The target is Mini-ribonuclease 3.

Target sequence: MKEYANQLSDRFCGADVKMLSPLVLAYLGDACFELYIRSRIVKDNSQLPPDKLHRLTVGFVRASSQSDIVHGIWDDLSEEERAVVKKGRNAKSGTSPKNADITQYRYATGFEALVGYLLLAGSNDRLMEILDMSYNQVGFDMDM

Starting nanobody, numbered sequentially along the chain: EVQLVESGGGLVQAGGSLRLSCVASGIRIGRRSVAWYRQPPGNERDWVATIQFKFPVEADSVKGRFTVSRDNAKNTLYLQMNSLEPEDTATYYCWDNKERIWGQGTLVTVSS

Co-folded model of the target and the binder:
Amino acid sequence: MKEYANQLSDRFCGADVKMLSPLVLAYLGDACFELYIRSRIVKDNSQLPPDKLHRLTVGFVRASSQSDIVHGIWDDLSEEERAVVKKGRNAKSGTSPKNADITQYRYATGFEALVGYLLLAGSNDRLMEILDMSYNQVGFDMDM
Amino acid sequence: EVQLVESGGGLVQAGGSLRLSCVASGIRIGRRSVAWYRQPPGNERDWVATIQFKFPVEADSVKGRFTVSRDNAKNTLYLQMNSLEPEDTATYYCWDNKERIWGQGTLVTVSS
Repeated sequence: MKEYANQLSDRFCGADVKMLSPLVLAYLGDACFELYIRSRIVKDNSQLPPDKLHRLTVGFVRASSQSDIVHGIWDDLSEEERAVVKKGRNAKSGTSPKNADITQYRYATGFEALVGYLLLAGSNDRLMEILDMSYNQVGFDMDM
Repeated sequence: EVQLVESGGGLVQAGGSLRLSCVASGIRIGRRSVAWYRQPPGNERDWVATIQFKFPVEADSVKGRFTVSRDNAKNTLYLQMNSLEPEDTATYYCWDNKERIWGQGTLVTVSS
């Protein structure tokens, strides 16, 4: 992961990352978060067929889960990181699902923008920290 | 010592319902992948359902009839079995993936 992320960072200098649209950052962050979650699901359920692995993965990566994550980890984010989330949340999208919680989709976009930002900025230790906190946040209310 | 103890099996008529319980000790099940398997007479163990965090998945053969859940305060995994059929007759086992341990099993017999 670190060597691959370093090569991505080398191809996108830090100034250029800050100039990318939040929707472009979310585009990359979506893939990064999904890869992370798939890897954890496979580790914990290696004998299940792919359609069942996919159903478990969807539970973690869906918009409602990503919205809950960003709200749950908000106090652990820096001001710079919160700014990235806000820009993604506030970005105008031409596609809003009908009958969906628009607020959940906007916060999910903000979360994905943060993940994409950390990936392309080469902040690999912080990226992994955020991903680990995010995974654990999905089941927070289950520990009572 | 890690233990899984199943209960709730018994004899039930076709179309009936049962709820199985698996009480865990020595581990906390709330953030783990835990599962139900079953072994029909004379056959190998088959996967029935898994729950990880709050996300259940069920085998296609039981989807819509069986529901896996857990109560973290009681450290207990459940399998709610509805619309039972004679082919559901099996010994049902609880499984923890991380420790790779089985419970002792509980027998479910579904009569015609």

Nothing here is measured; every structure and outcome is a computed prediction.

The first mutant is T50→Q in the binder's CDR2, where threonine only grazes target N45 and L48. Relative to the starting design, predicted binding deteriorates. Q50 hydrogen-bonds to target N45 and Q47 and rests against L48, so the contacts do not explain the loss. T50 stays.

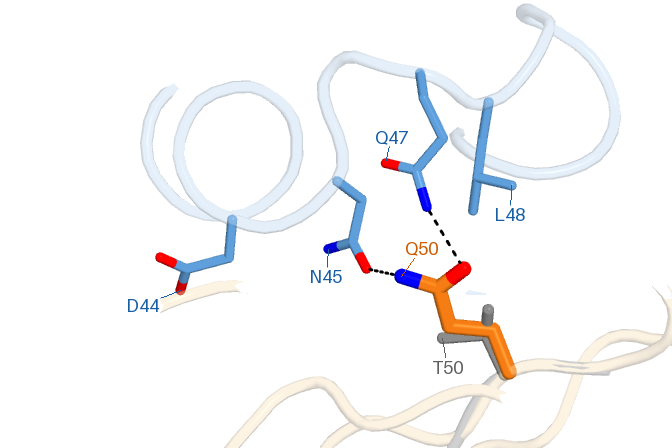
T50→Q near target D44, N45, Q47 and L48, with the old side chain gray, the new one orange and target residues blue. Only one of the repeated predictions is pictured each time, with dashes for its possible hydrogen bonds; the discussion ignores those that don't recur across predictions.

R100→K changes a CDR3 arginine with no lasting hold on the target. The mutation is predicted to leave binding about the same and is not kept. K100 makes no stable contact either, which likely explains the tie, although binder S33 gains a hydrogen bond to the backbone of target D44.

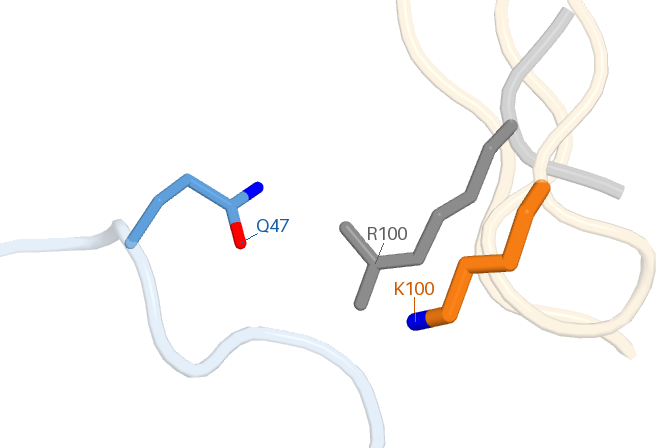
R100→K near target Q47.

S33→N, F53→G and A59→G come together. Binder S33 hydrogen-bonds to target N45, F53 lies against target F60, Y135, V138 and G139, and A59 brushes target K52. The trio greatly weakens the modelled interaction and is dropped. N33 and G59 keep the old contacts, while G53 has only a backbone hydrogen bond to target G139. Losing the ring's packing is a plausible cause, but no mutation is isolated.

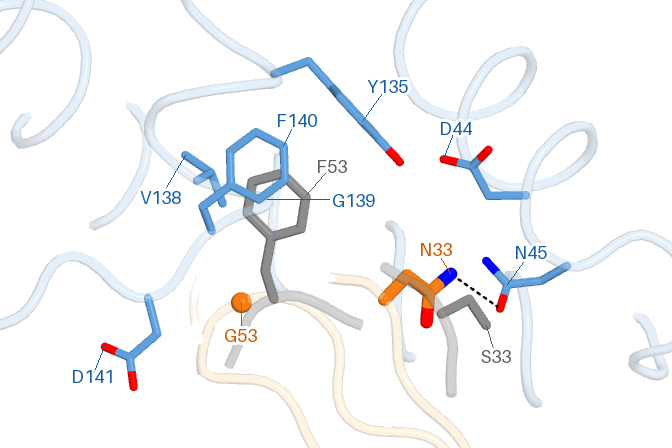
F53→G and S33→N near target D44, N45, Y135, V138 and G139.

V34→M alters a CDR1 residue that does not consistently touch the target. Against the running best, it likely loses on binding by a wide margin, so V34 stays. M34 also stays off the target, and the contacts offer no explanation. The longer side chain may disturb the nanobody's own packing.

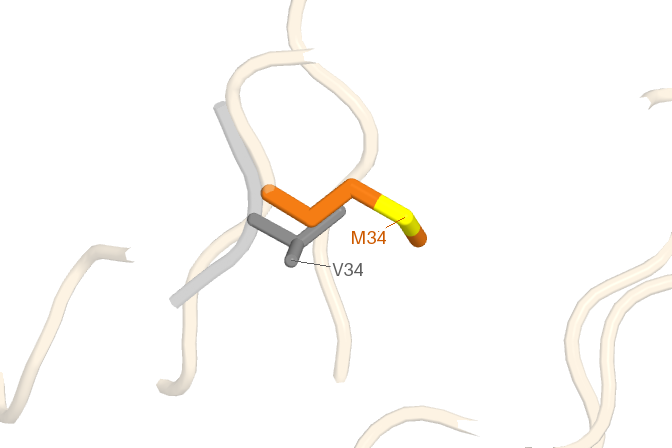
V34→M, with no target residue close enough to draw.

The next mutant combines F55→M in CDR2 with N97→G and K98→P in CDR3. Binder F55 sits against target G59, F60 and V138, N97 hydrogen-bonds to the backbone of target D44, and K98 has no regular partner. Predicted binding improves, and this becomes the running best.

In a shifted pose, M55 lies along target R55, L56 and G59. G97 only skims target D44, P98 packs against it, and binder Y37 meets target Q47. Flexible methionine may suit this helical surface, and proline may steady CDR3, but the credit cannot be divided.

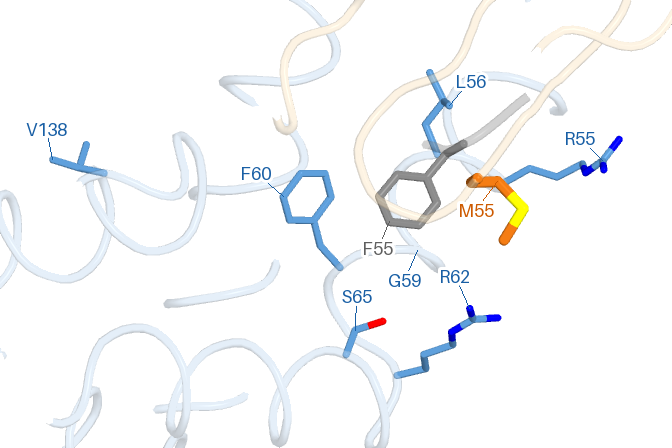
F55→M near target R55, L56, G59 and F60.

R28→N, Q52→W and F53→T follow. Binder R28 grazes target D141. Q52 hydrogen-bonds to target N45 and Y135 and leans on F60 and Y135, while binder F53 now contacts target G59, F60, S65 and I69. The set is predicted to weaken binding sharply and is discarded. No reliable bound arrangement emerges, so new contacts cannot be read. Crowding at position 52 and loss of the ring at 53 are both possible causes.

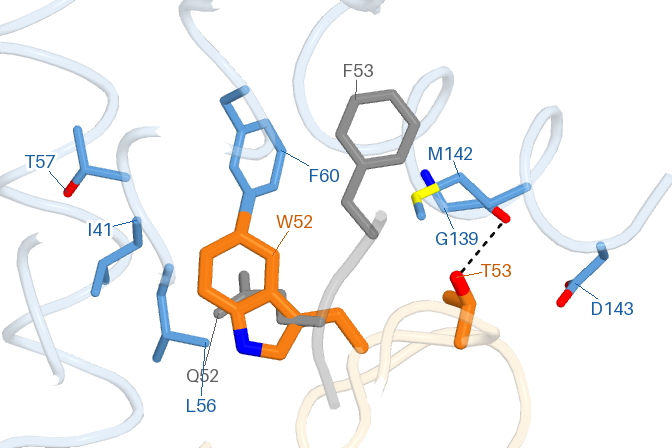
Q52→W and F53→T near target I41, L56, T57 and F60.

F53→T alone replaces the ring that meets target G59, F60, S65 and I69. It greatly weakens the predicted interaction and is not kept. Again the binder cannot be placed with confidence. Threonine is probably too small to cover this patch, and it suffices for a large loss without the other two mutations.

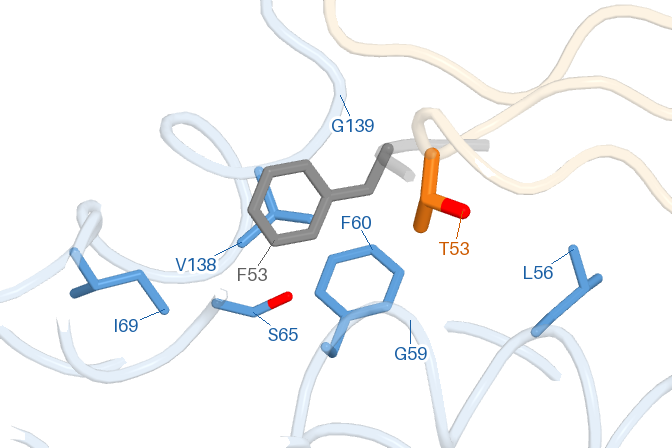
F53→T near target G59, F60, S65 and I69.

F53→Y adds a hydroxyl to the same ring, on the same patch. Against the running best, it likely wins on binding, and it is carried forward. Y53 keeps target G59, F60 and S65 but not I69. Binder R31 gains packing with target F60, and binder K54 moves its packing from target D68 to R62. The hydroxyl shows no hydrogen bond, so the benefit may come from these neighbouring adjustments.

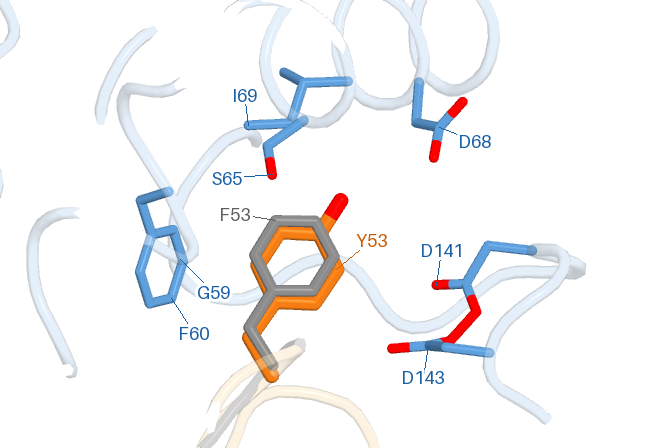
F53→Y near target G59, F60, S65, D68 and I69.

E58→D shortens a CDR2 residue whose backbone hydrogen-bonds to target K52. Computed binding persists essentially unchanged, and E58 stays. D58 makes the same bond, which presumably depends little on side-chain length.

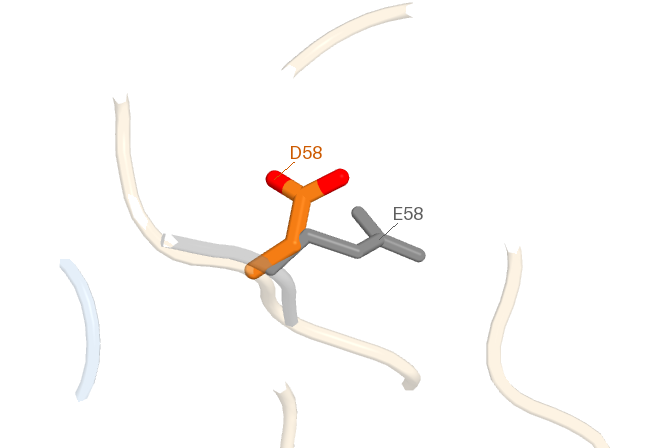
E58→D, with no target residue near enough to show.

Y53→R puts a flexible cation in place of the ring on target G59, F60 and S65. Binding is predicted to weaken greatly, so Y53 stays. The pose shifts, with R53 lying against target F60 and Y135 and hydrogen-bonding to the backbones of Y135 and V138. Binder R31 loses its contacts with target F60, M133 and S134. The new polar bonds apparently cannot replace a broad aromatic face.

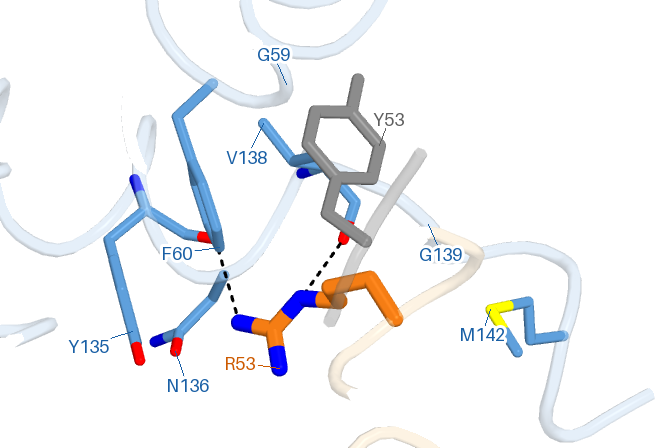
Y53→R near target G59, F60, Y135 and V138.

R28→P, S33→P and Y53→S arrive together. Binder R28 now has no persistent contact, S33 hydrogen-bonds to target N45, and Y53 covers target G59, F60 and S65. The combination severely weakens the modelled interaction and is dropped. The binder repositions: P28 remains off the target, P33 trades the hydrogen bond for packing against target D44, and S53 scarcely reaches target V138. The loss fits the other ring removals, though the prolines could also distort CDR1.

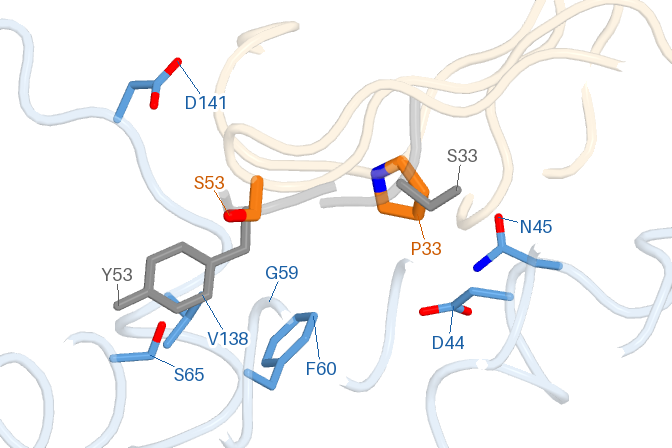
Y53→S and S33→P near target D44, N45, F60 and V138.

R31→K changes a CDR1 arginine that rests on target F60 and Q137 and hydrogen-bonds to the backbones of M133 and S134. It likely ties with the running best on binding and is not adopted. K31 still lies against target Q137 and bonds to the backbones of S134 and Q137, so one long cation seems to stand in for another.

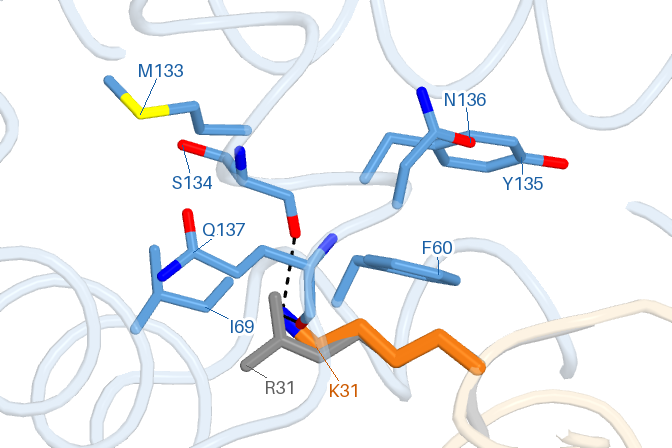
R31→K near target F60, M133, S134 and Q137.

R31→V replaces that arginine, with its packing and backbone bonds, by a short nonpolar residue. It strengthens the predicted interaction and becomes the running best. V31 simply sits against target Q137, which binder Y53 now also reaches. The old hydrogen bonds appear dispensable, perhaps because valine avoids the cost of confining a flexible, charged side chain and leaves room for the tyrosine.

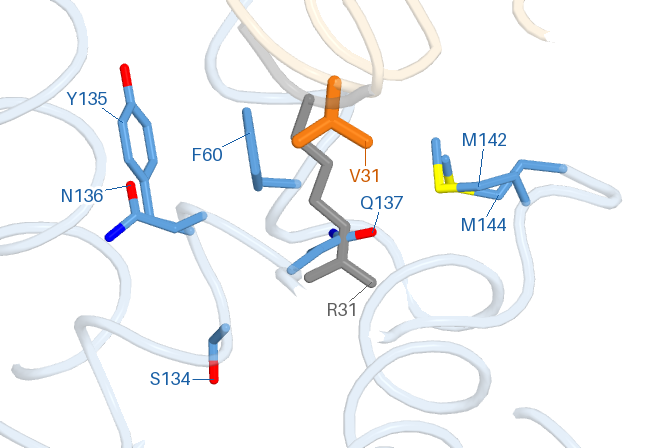
R31→V near target F60, S134 and Q137.

P56→D changes a CDR2 proline whose backbone hydrogen-bonds to target R55. Relative to the running best, expected binding holds about level, and P56 stays. D56 preserves that backbone bond, which probably accounts for the tie. Nearby, binder Y53 gains a hydrogen bond to target Q137 but loses contact with S65.

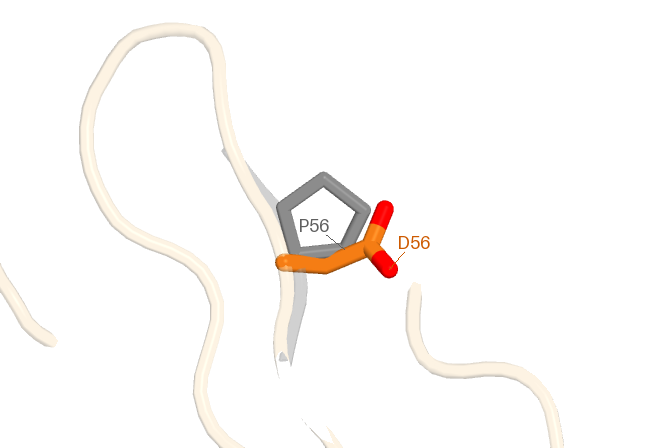
P56→D, with no target residue within drawing range.

Q52→E swaps an amide for a carboxylate where the binder hydrogen-bonds to target N45 and Y135 and touches F60. It is predicted to weaken binding drastically, so Q52 stays. There is no trustworthy pose to inspect. Glutamate has nearly the same shape, which suggests that the site resists a partly buried charge or needs the amide's hydrogen-bond donor.

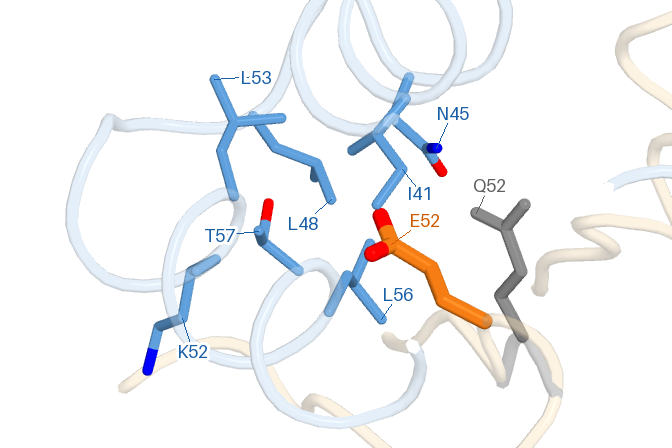
Q52→E laid onto the earlier design's pose, near target I41, N45, L48 and L56.

Y53→W enlarges the ring that contacts target G59, F60, S65 and Q137. Against the running best, binding is a predicted tie, and Y53 stays. W53 gives up target G59 but adds D68 and I69, while binder K54 loses its packing with target R62. The patch seems to accept a larger aromatic, with gains and losses cancelling.

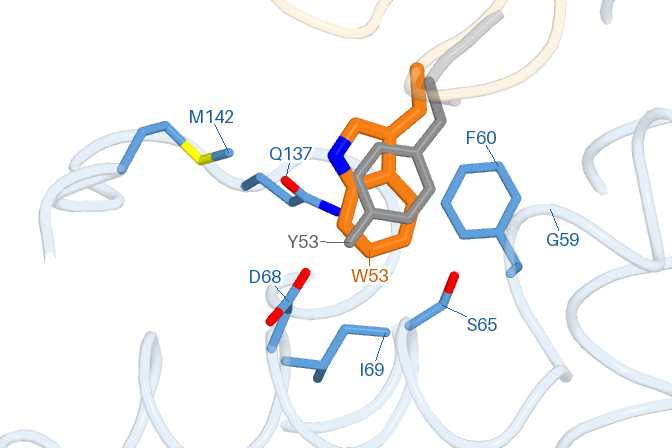
Y53→W near target F60, S65, D68, I69 and Q137.

The overall best design carries R31→V, F53→Y, F55→M, N97→G and K98→P. It is predicted to bind far better than the start, with a confidently modelled interface.

Final sequence: EVQLVESGGGLVQAGGSLRLSCVASGIRIGVRSVAWYRQPPGNERDWVATIQYKMPVEADSVKGRFTVSRDNAKNTLYLQMNSLEPEDTATYYCWDGPERIWGQGTLVTVSS

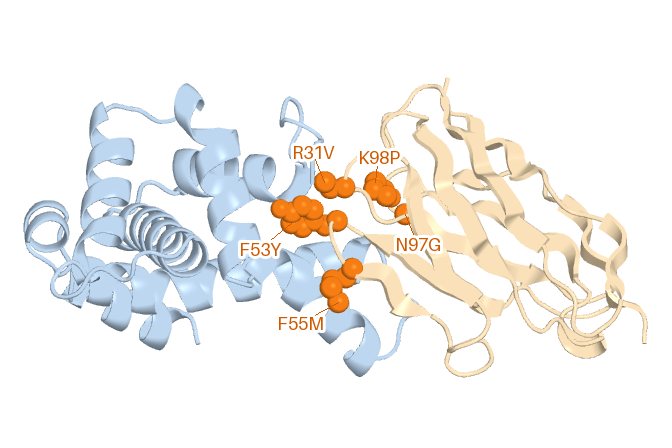
The whole final complex, with the target pale blue, the binder pale orange and side chains that differ from the start as orange spheres.

The predictions favor a binder whose CDR2 carries the interface. Position 53 wants an aromatic ring against target F60 and S65, with tyrosine ahead of phenylalanine and tryptophan about level with tyrosine. Position 52 favors neutral glutamine, bonding to target N45 and Y135. In CDR1, compact valine at 31 suits target Q137 better than a long cation. Binder M55 on target R55, L56 and G59, with binder G97 and P98 beside target D44, is supported only as a set. Binder positions 56 and 58 bond through their backbones and tolerate aspartate.

The predictions disfavor small or charged replacements for the ring at binder position 53, glutamate at 52, glutamine at 50, and methionine at 34, even though that residue lies outside the interface.